Reading the interface of a ferredoxin minibinder

The starting design is a helical minibinder of 90 residues that rests its first two helices against a bacterial ferredoxin. The structures here are models, so every effect on binding drawn from them is a prediction rather than a measurement.

Target sequence: MPHVVTEKCIKCKYTECVESCPVSCFHEGQNMVVIDPDTCIDCGVCETTCPIGACVADSDPQAAAFADLNREYAAKWPSISSKKAPFDDADAWKDVPNKAKDHFSPEPGEGA

Starting binder sequence: SLKEYKRLGTLFIAELFKLVMKQVKPKDRKEVIRIHKRIMREFRNELDNIKDPKKFLKDFKNAVKEELKDYITDPEKLEDLYKEYLKKLN

This is the structural model for those sequences.
């Protein structure tokens, strides 16, 4: 079962997961990245490399809440295969609760 | 520790698959990903509970070389990566 990006990524976008992914399964929104579940090989490197724990295994209790979001927006947002700088204020946002409810942006990122 | 072995194994797996994917033609990408998924299923329990990390690295590298042999044009790159990771265990 594929890994899933949770709401912890919102307004942080550290993108260590993007750099580490062997199959480039990430897609970029304006303020987070998501995983294409059909491309993900479930290796777990994104979970290992994300500094804030935004990427989780399917077995993680958080995964079910965000699996549909990842699938929907992987289909809409452009691919991203190169690491980018996190937002300047990413550290201030990493532990803010309820970011999917309050801060999610459906807008695409630049990708690439 | 078991956590450190899983981290090392996960990083090795990812780098090994990157080497394979760099060699794969666009038309073969879906099939190679399907094979990678099968290899991950075969090794999931061992990765989560590594007792012998040197054996894990060897067995995983050999499985990739065998199951993806039709897509790997430079298997020595995989051997070089394996040797690099063996040094991290010493």
């Amino acid at each position: 079962m594929p890994h899933v990006v949770t709401e912890k990524c919102i307004k942080c976008k550290y993108t260590e997961c993007v750099e580490s992914c062997p199959v480039s399964c990430f897609h970029e929104g304006q303020n987070m990245v998501v995983i294409d579940p059909d491309t993900c090989i479930d290796c777990g490197v994104c979970e290992t490399t994300c500094p804030i724990g935004a990427c989780v295994a399917d077995s993680d209790p958080q995964a079910a809440a965000f699996a549909d979001l990842n699938r929907e927006y992987a289909a809409k947002w452009p691919s991203i295969s190169s690491k980018k700088a996190p937002f300047d204020d990413a550290d201030a946002w990493k532990d803010v609760p309820n970011k999917a409810k309050d801060h999610f942006s459906p807008e695409p990122g630049e990708g690439a | 520790s078991l956590k450190e072995y899983k981290r090392l194994g996960t990083l090795f797996i990812a780098e090994l698959f990157k080497l394979v994917m760099k060699q794969v033609k666009p038309k073969d990408r879906k099939e190679v990903i399907r094979i990678h998924k099968r290899i991950m299923r075969e090794f999931r329990n061992e990765l989560d509970n590594i007792k012998d990390p040197k054996k894990f690295l060897k067995d995983f590298k050999n499985a990739v070389k065998e199951e993806l042999k039709d897509y790997i044009t430079d298997p020595e790159k995989l051997e070089d990566l394996y040797k690099e990771y063996l040094k991290k265990l010493n």

Along binder helix 1, Arg7 lies against target Thr48 and hydrogen-bonds to its backbone, Thr10 meets target Gly44 and Val45, and Ala14 sits on that same valine. Binder Phe17 spans target Pro22 and Ile41, while binder Lys18 runs past target Ser20 and Pro22 to bond with the backbone of Glu19.

On binder helix 2, Arg29, Lys37 and Arg44 hydrogen-bond to the target backbone at Val23, Asp38 and Asp42 respectively, and Arg44 also forms a salt bridge with that last aspartate. Binder His36 and Lys37 lean on target Ile41, and binder Met40 on target Cys43. Each candidate is made from, and compared with, the best design so far, called the baseline.

What happens when binder Leu11 changes to Glu? The predicted effect is probably negative. The leucine, on helix 1, only grazes target Val45, Thr48 and Thr49. Glutamate finds no lasting contact, and binder Arg7 loses its backbone bond to target Thr48. A negative charge may be a poor match for this uncharged patch.

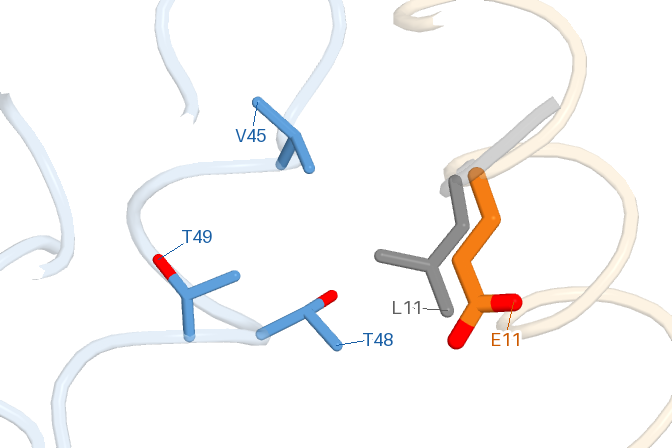
Binder Leu11 to Glu beside target Val45, Thr48 and Thr49, with the old side chain gray, the new one orange and the target residues blue. Each close-up shows one of several predicted models, with close polar atoms joined by dashes; the text follows the consensus of the predictions, so the two can differ.

How does the binder respond to Ala14 to Met with Arg44 to Asn? The calculation strongly disfavors the pair. The candidate cannot be placed reliably on the target, so its contacts are unknown. Methionine may crowd the spot where alanine meets target Val45, and neutral asparagine cannot keep the salt bridge to target Asp42. Either could be responsible.

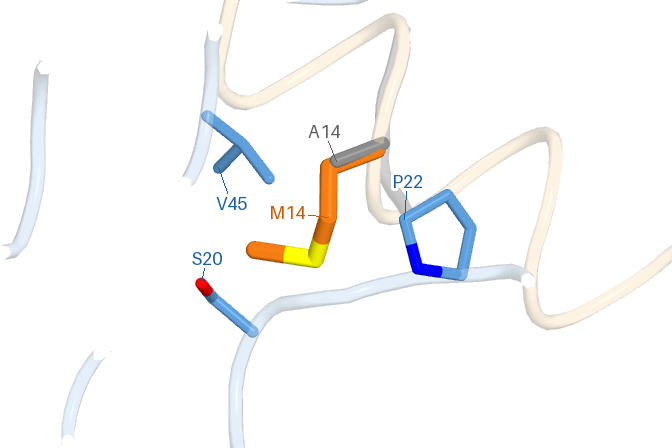
Binder Ala14 to Met, overlaid on the baseline's pose, near target Ser20, Pro22 and Val45.

What about Glu15 to Asp on binder helix 1, together with Leu68 to Phe on helix 3? This is computed to be favorable, and both substitutions enter the baseline. Neither position holds a steady contact with the target before or after, so the contacts do not explain the gain. An effect on the binder's own fold is possible.

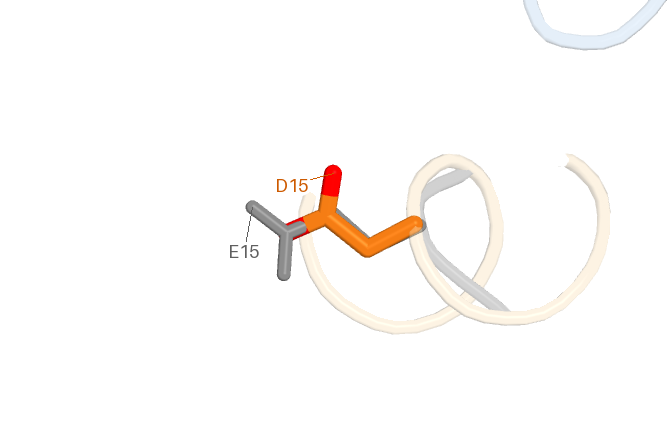
Binder Glu15 to Asp, with no target residue close enough to draw.

What follows from Lys37 to Glu and Arg44 to His on binder helix 2? The candidate is predicted to bind much more weakly. Glutamate still leans on target Ile41 but gives up the backbone bond to target Asp38, and histidine lets go of target Asp42. Binder Thr10 also leaves target Gly44. Removing positive charges and adding a negative one plausibly works against this acidic loop.

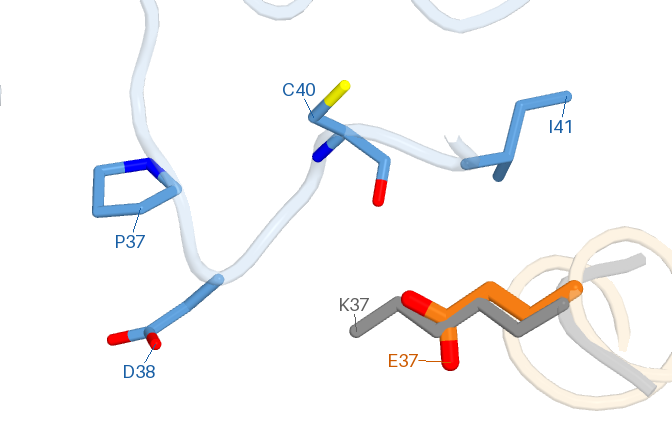
Binder Lys37 to Glu beside target Pro37, Asp38, Cys40 and Ile41.

How do Tyr5 to Asp on binder helix 1 and Lys88 to Leu on helix 4 fare? Their predicted effect is positive, and both are carried forward. None of these side chains, old or new, stays in touch with the target. The interface offers no explanation, and neither substitution can claim the credit alone.

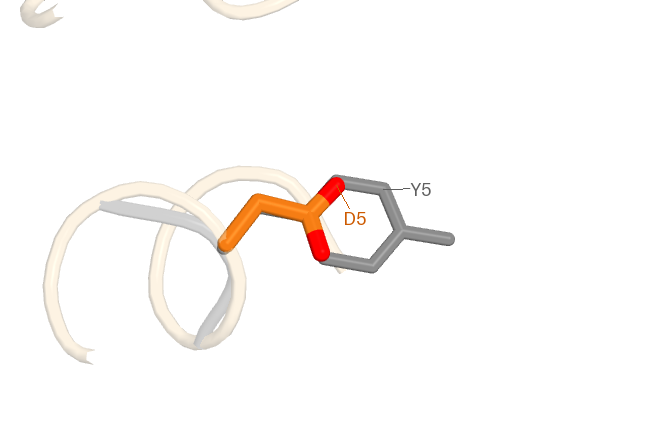
Binder Tyr5 to Asp, with no target residue within drawing distance.

What comes of changing binder Met21 to Tyr and Met40 to Phe? The result is computed to be highly unfavorable. In the baseline, these methionines rest on target Val23 and Cys43 respectively, whereas the candidate has no dependable bound arrangement. Rigid rings may not fit where flexible chains do, though the trouble could lie at either site.

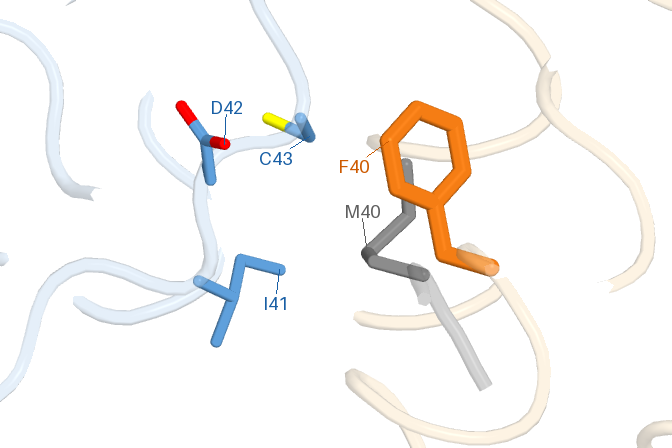
Binder Met40 to Phe near target Ile41, Asp42 and Cys43.

And if binder Lys18 goes to Leu while Met40 goes to Ser? That combination is predicted to be very harmful. The model settles on no trustworthy complex, leaving only the old contacts to reason from. A leucine side chain cannot donate lysine's hydrogen bond to the backbone of target Glu19, and serine is probably too short to cover target Cys43.

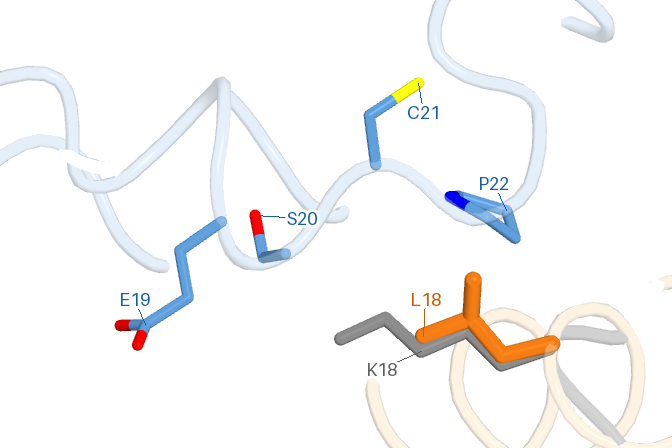
Binder Lys18 to Leu, superimposed on the baseline's pose, beside target Glu19, Ser20, Cys21 and Pro22.

What do Phe17 to Trp and Lys18 to Arg do on binder helix 1? They are heavily disfavored by the calculation. Tryptophan still covers target Pro22 and Ile41, and arginine bonds to the target backbone at Ser20 as well as Glu19. Binder Thr10 even gains a hydrogen bond to target Thr48, and binder Met40 reaches target Asp42. These contacts do not account for the drop, which is a warning against judging an interface by how busy it looks.

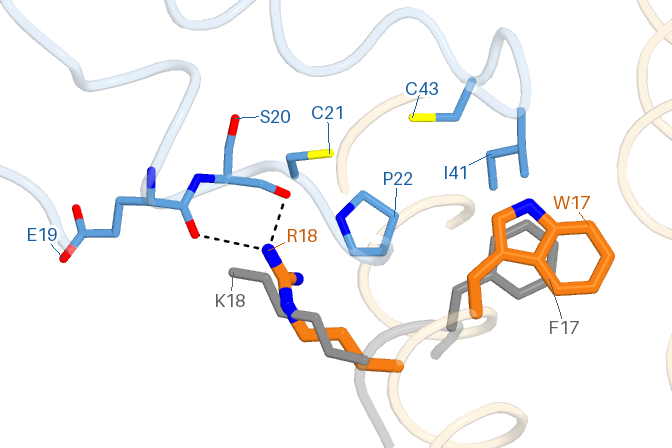
Binder Phe17 to Trp and Lys18 to Arg among target Glu19, Ser20, Cys21, Pro22, Ile41 and Cys43.

Where does pairing binder Lys37 to Phe with Arg44 to His lead? The predicted effect is strongly negative. No reliable placement emerges, but phenylalanine has no side-chain donor for the backbone of target Asp38, and histidine is short and mostly neutral, a poor salt-bridge partner for target Asp42. The likely cost is again the hold on the acidic loop.

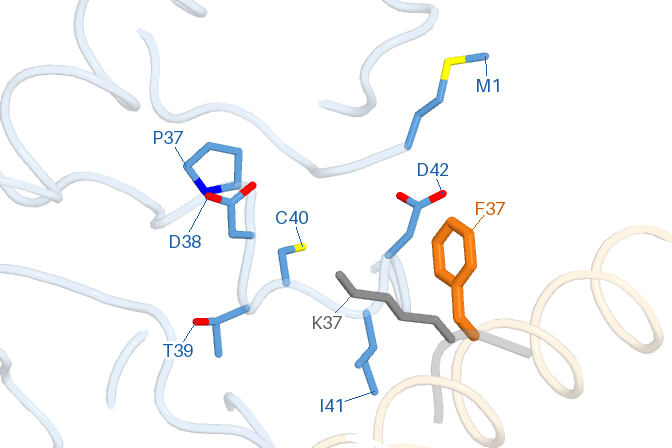
Binder Lys37 to Phe with target Met1 and the target stretch from Pro37 to Asp42.

What does binder Arg44 to Tyr do alone? This candidate is predicted to bind far more weakly. Tyrosine replaces neither the salt bridge nor the backbone bond to target Asp42, and it finds no other steady partner. Because nothing else is substituted, this is direct evidence that the arginine matters, and its loss may explain much of the decline in the earlier pairs that remove it.

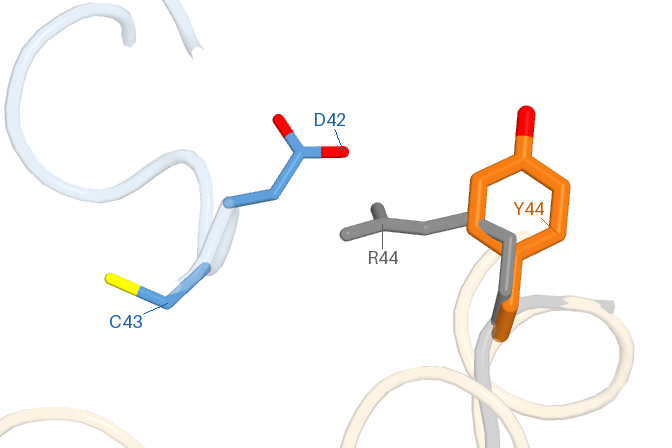
Binder Arg44 to Tyr next to target Asp42 and Cys43.

How about Phe17 to Met on binder helix 1 with Ile33 to Asn on helix 2? The pair is computed to be very unfavorable. Methionine keeps the contacts with target Pro22 and Ile41. Isoleucine lies against target Val23, Thr39 and Ile41, while asparagine leaves the valine, stays on Ile41 and bonds to the backbone of Thr39. Binder Arg29 also loses its bond to target Val23. The new polar link may not repay the lost nonpolar surface.

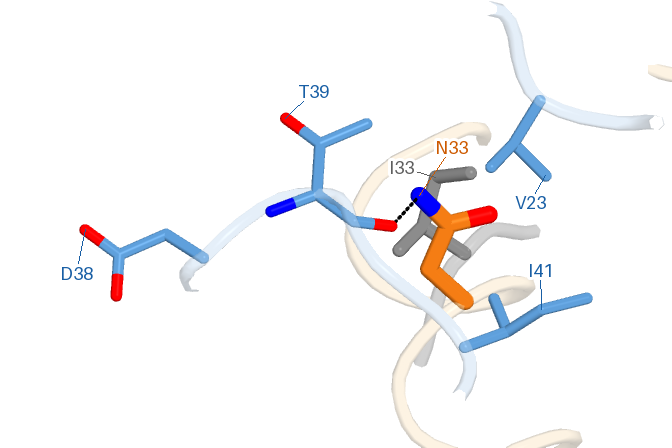
Binder Ile33 to Asn among target Val23, Asp38, Thr39 and Ile41.

What is the effect of binder Lys18 to Gly? The calculation disfavors it by a wide margin. The backbone bond to target Glu19 and the contact with target Ser20 vanish, leaving only a faint touch on target Pro22. Glycine also tends to destabilize helices, so the cost could come from both the missing side chain and a looser helix 1.

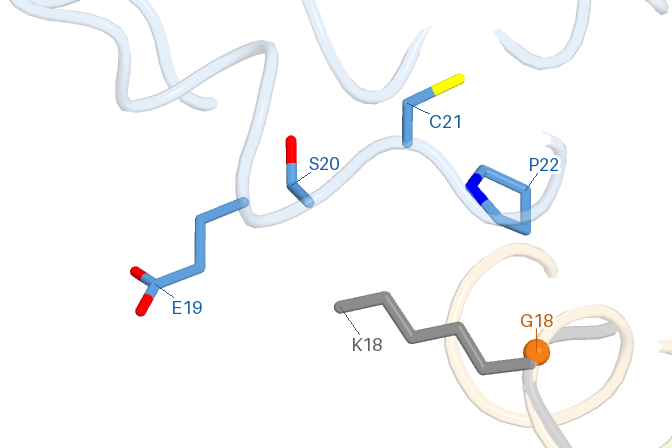
Binder Lys18 to Gly beside target Glu19, Ser20, Cys21 and Pro22.

What if binder Phe17 to Met comes with Arg29 to Lys? This is predicted to be harmful. Methionine adds target Val23 to the existing contacts with Pro22 and Ile41, while lysine drops arginine's backbone bond to that valine and makes no steady contact of its own. This candidate alone cannot separate the loss of the ring from the loss of the bond.

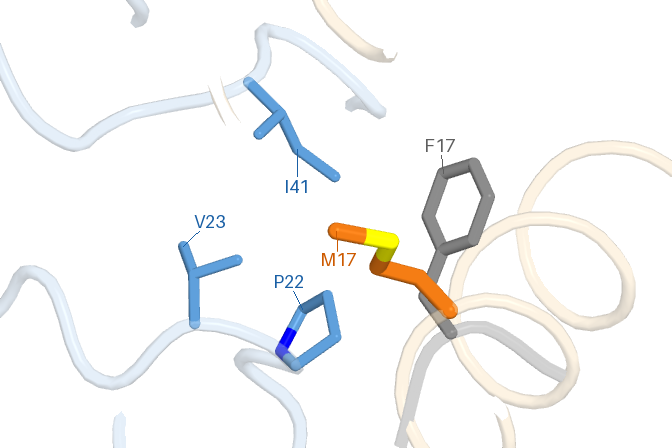
Binder Phe17 to Met near target Pro22, Val23 and Ile41.

How does His36 to Met on binder helix 2 turn out? The candidate is predicted to bind more tightly and becomes the baseline. Both side chains lie against target Ile41, but flexible, nonpolar methionine plausibly suits an isoleucine better than a polar ring does. Elsewhere, binder Leu11 settles onto target Thr48 and binder Met21 leaves target Val23, so a small shift in seating may contribute.

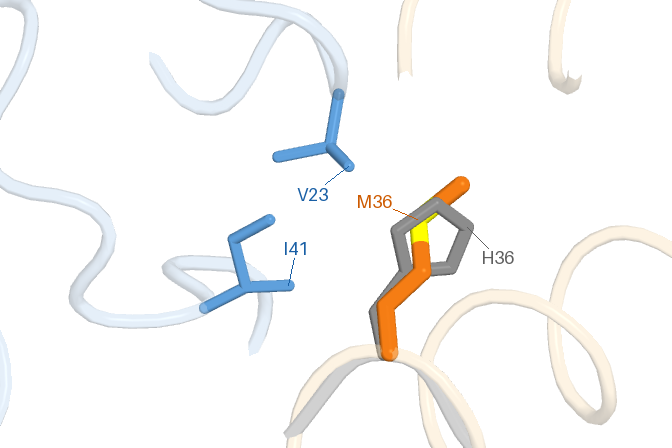
Binder His36 to Met beside target Val23 and Ile41.

What happens with binder Arg29 to Trp? The predicted effect is about neutral, and the baseline keeps its arginine. Tryptophan loses the backbone bond to target Val23 without gaining a lasting contact. That bond therefore seems dispensable, which casts some suspicion on Phe17 to Met in its pairing with Arg29 to Lys, although the baseline has changed since then.

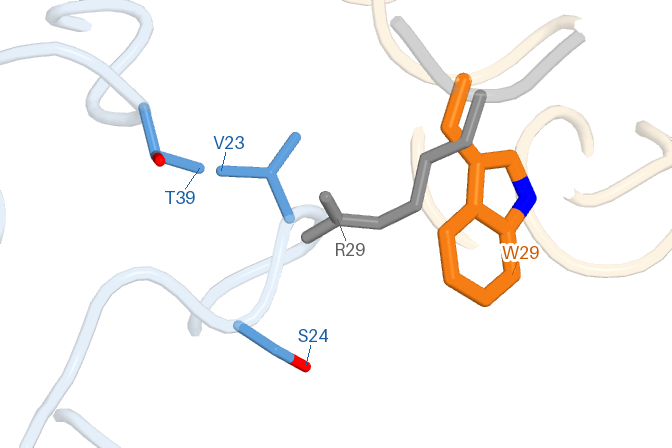
Binder Arg29 to Trp near target Val23, Ser24 and Thr39.

And binder Leu11 to Phe? It is predicted to be harmless but brings no clear gain, so it is not adopted. Leucine now rests on target Thr48, and the ring extends that contact to target Val45 and Thr49. Taken with the glutamate result, this suggests a position that accepts nonpolar side chains without rewarding extra bulk.

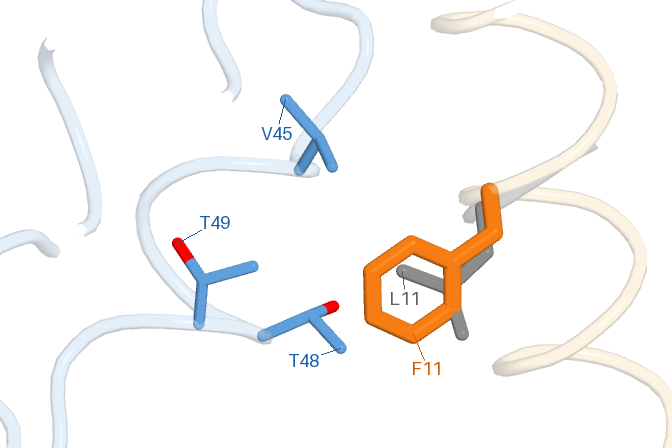
Binder Leu11 to Phe beside target Val45, Thr48 and Thr49.

What do Thr10 to His and Ala14 to Met bring to binder helix 1? Together they are computed to be unfavorable. Histidine retains threonine's contacts and adds hydrogen bonds to target Thr48 and the backbone of target Gly44. Methionine reaches target Ser20 as well as Val45, but binder Leu11 comes off target Thr48. The larger side chains may disturb how closely the helix sits.

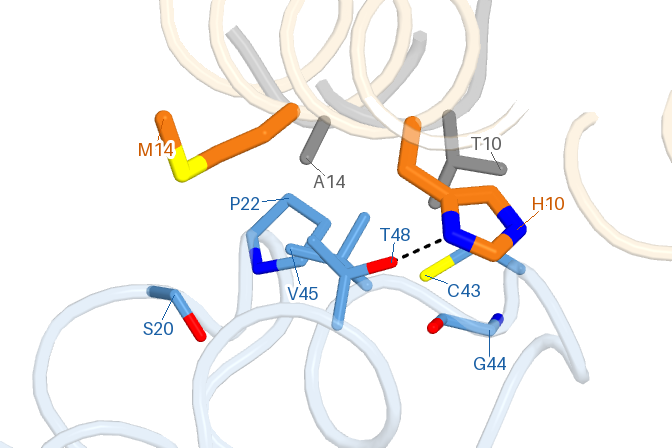
Binder Thr10 to His and Ala14 to Met among target Ser20, Pro22, Cys43, Gly44, Val45 and Thr48.

How does binder Ala14 to Val combine with Phe17 to Met? The calculation disfavors this candidate. Valine touches target Pro22 and Cys43 in addition to Val45, while methionine keeps target Pro22 but loses Ile41. Binder Met21, Ile33 and Met40 gain contacts, yet binder Arg7 and Leu11 no longer rest on target Thr48, and binder Thr10 leaves target Gly44. Helix 1 may be tilting, with either substitution a possible cause.

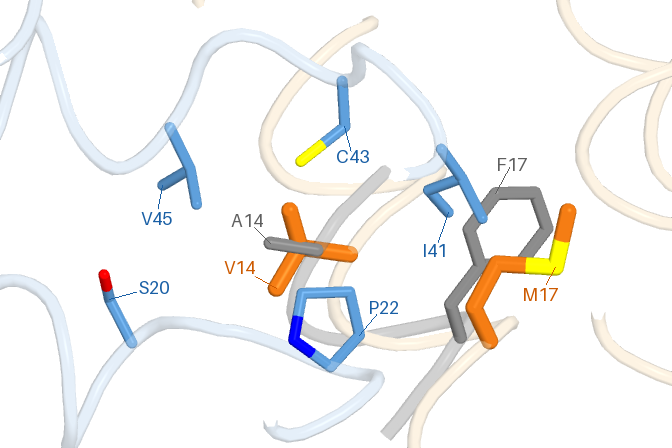
Binder Ala14 to Val and Phe17 to Met among target Ser20, Pro22, Ile41, Cys43 and Val45.

The best design overall carries Tyr5 to Asp, Glu15 to Asp, His36 to Met, Leu68 to Phe and Lys88 to Leu. The calculation favors it strongly over the start, and its interface is modeled with confidence.

Final binder sequence: SLKEDKRLGTLFIADLFKLVMKQVKPKDRKEVIRIMKRIMREFRNELDNIKDPKKFLKDFKNAVKEEFKDYITDPEKLEDLYKEYLKLLN

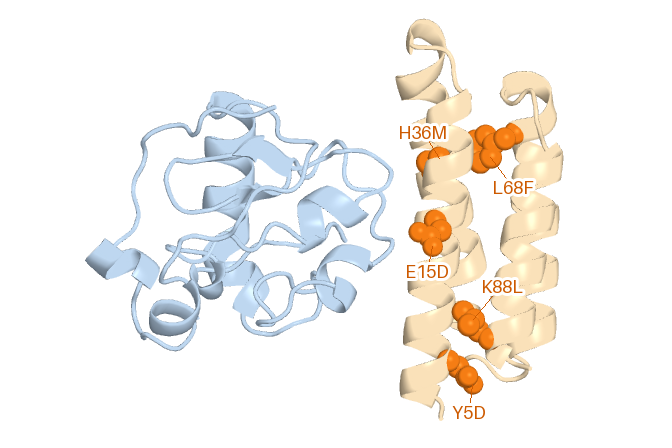
The whole final complex, with the target pale blue, the binder pale orange and the side chains that differ from the start as orange spheres.

For this target, the predictions favor a nonpolar center flanked by long, positively charged side chains. The clearest cases are binder Arg44, paired with target Asp42, and binder Lys18, bonded to the backbone of target Glu19. Binder Lys37 probably helps at target Asp38, though it is only ever changed alongside Arg44. In the center, methionine is favored over histidine at binder position 36, against target Ile41. Binder Phe17 over target Pro22 and Ile41, Ile33 on target Val23, Met40 on target Cys43 and a small Ala14 against target Val45 also look worth keeping, although that evidence comes from paired substitutions.

The predictions argue against stripping positive charge from beside the acidic loop, enlarging binder position 14, making the center more polar and, less certainly, putting an acid at binder position 11. They leave room for phenylalanine at that position and tryptophan at binder position 29. They also suggest that added contacts are no guarantee of a gain, and that positions away from the interface deserve attention too.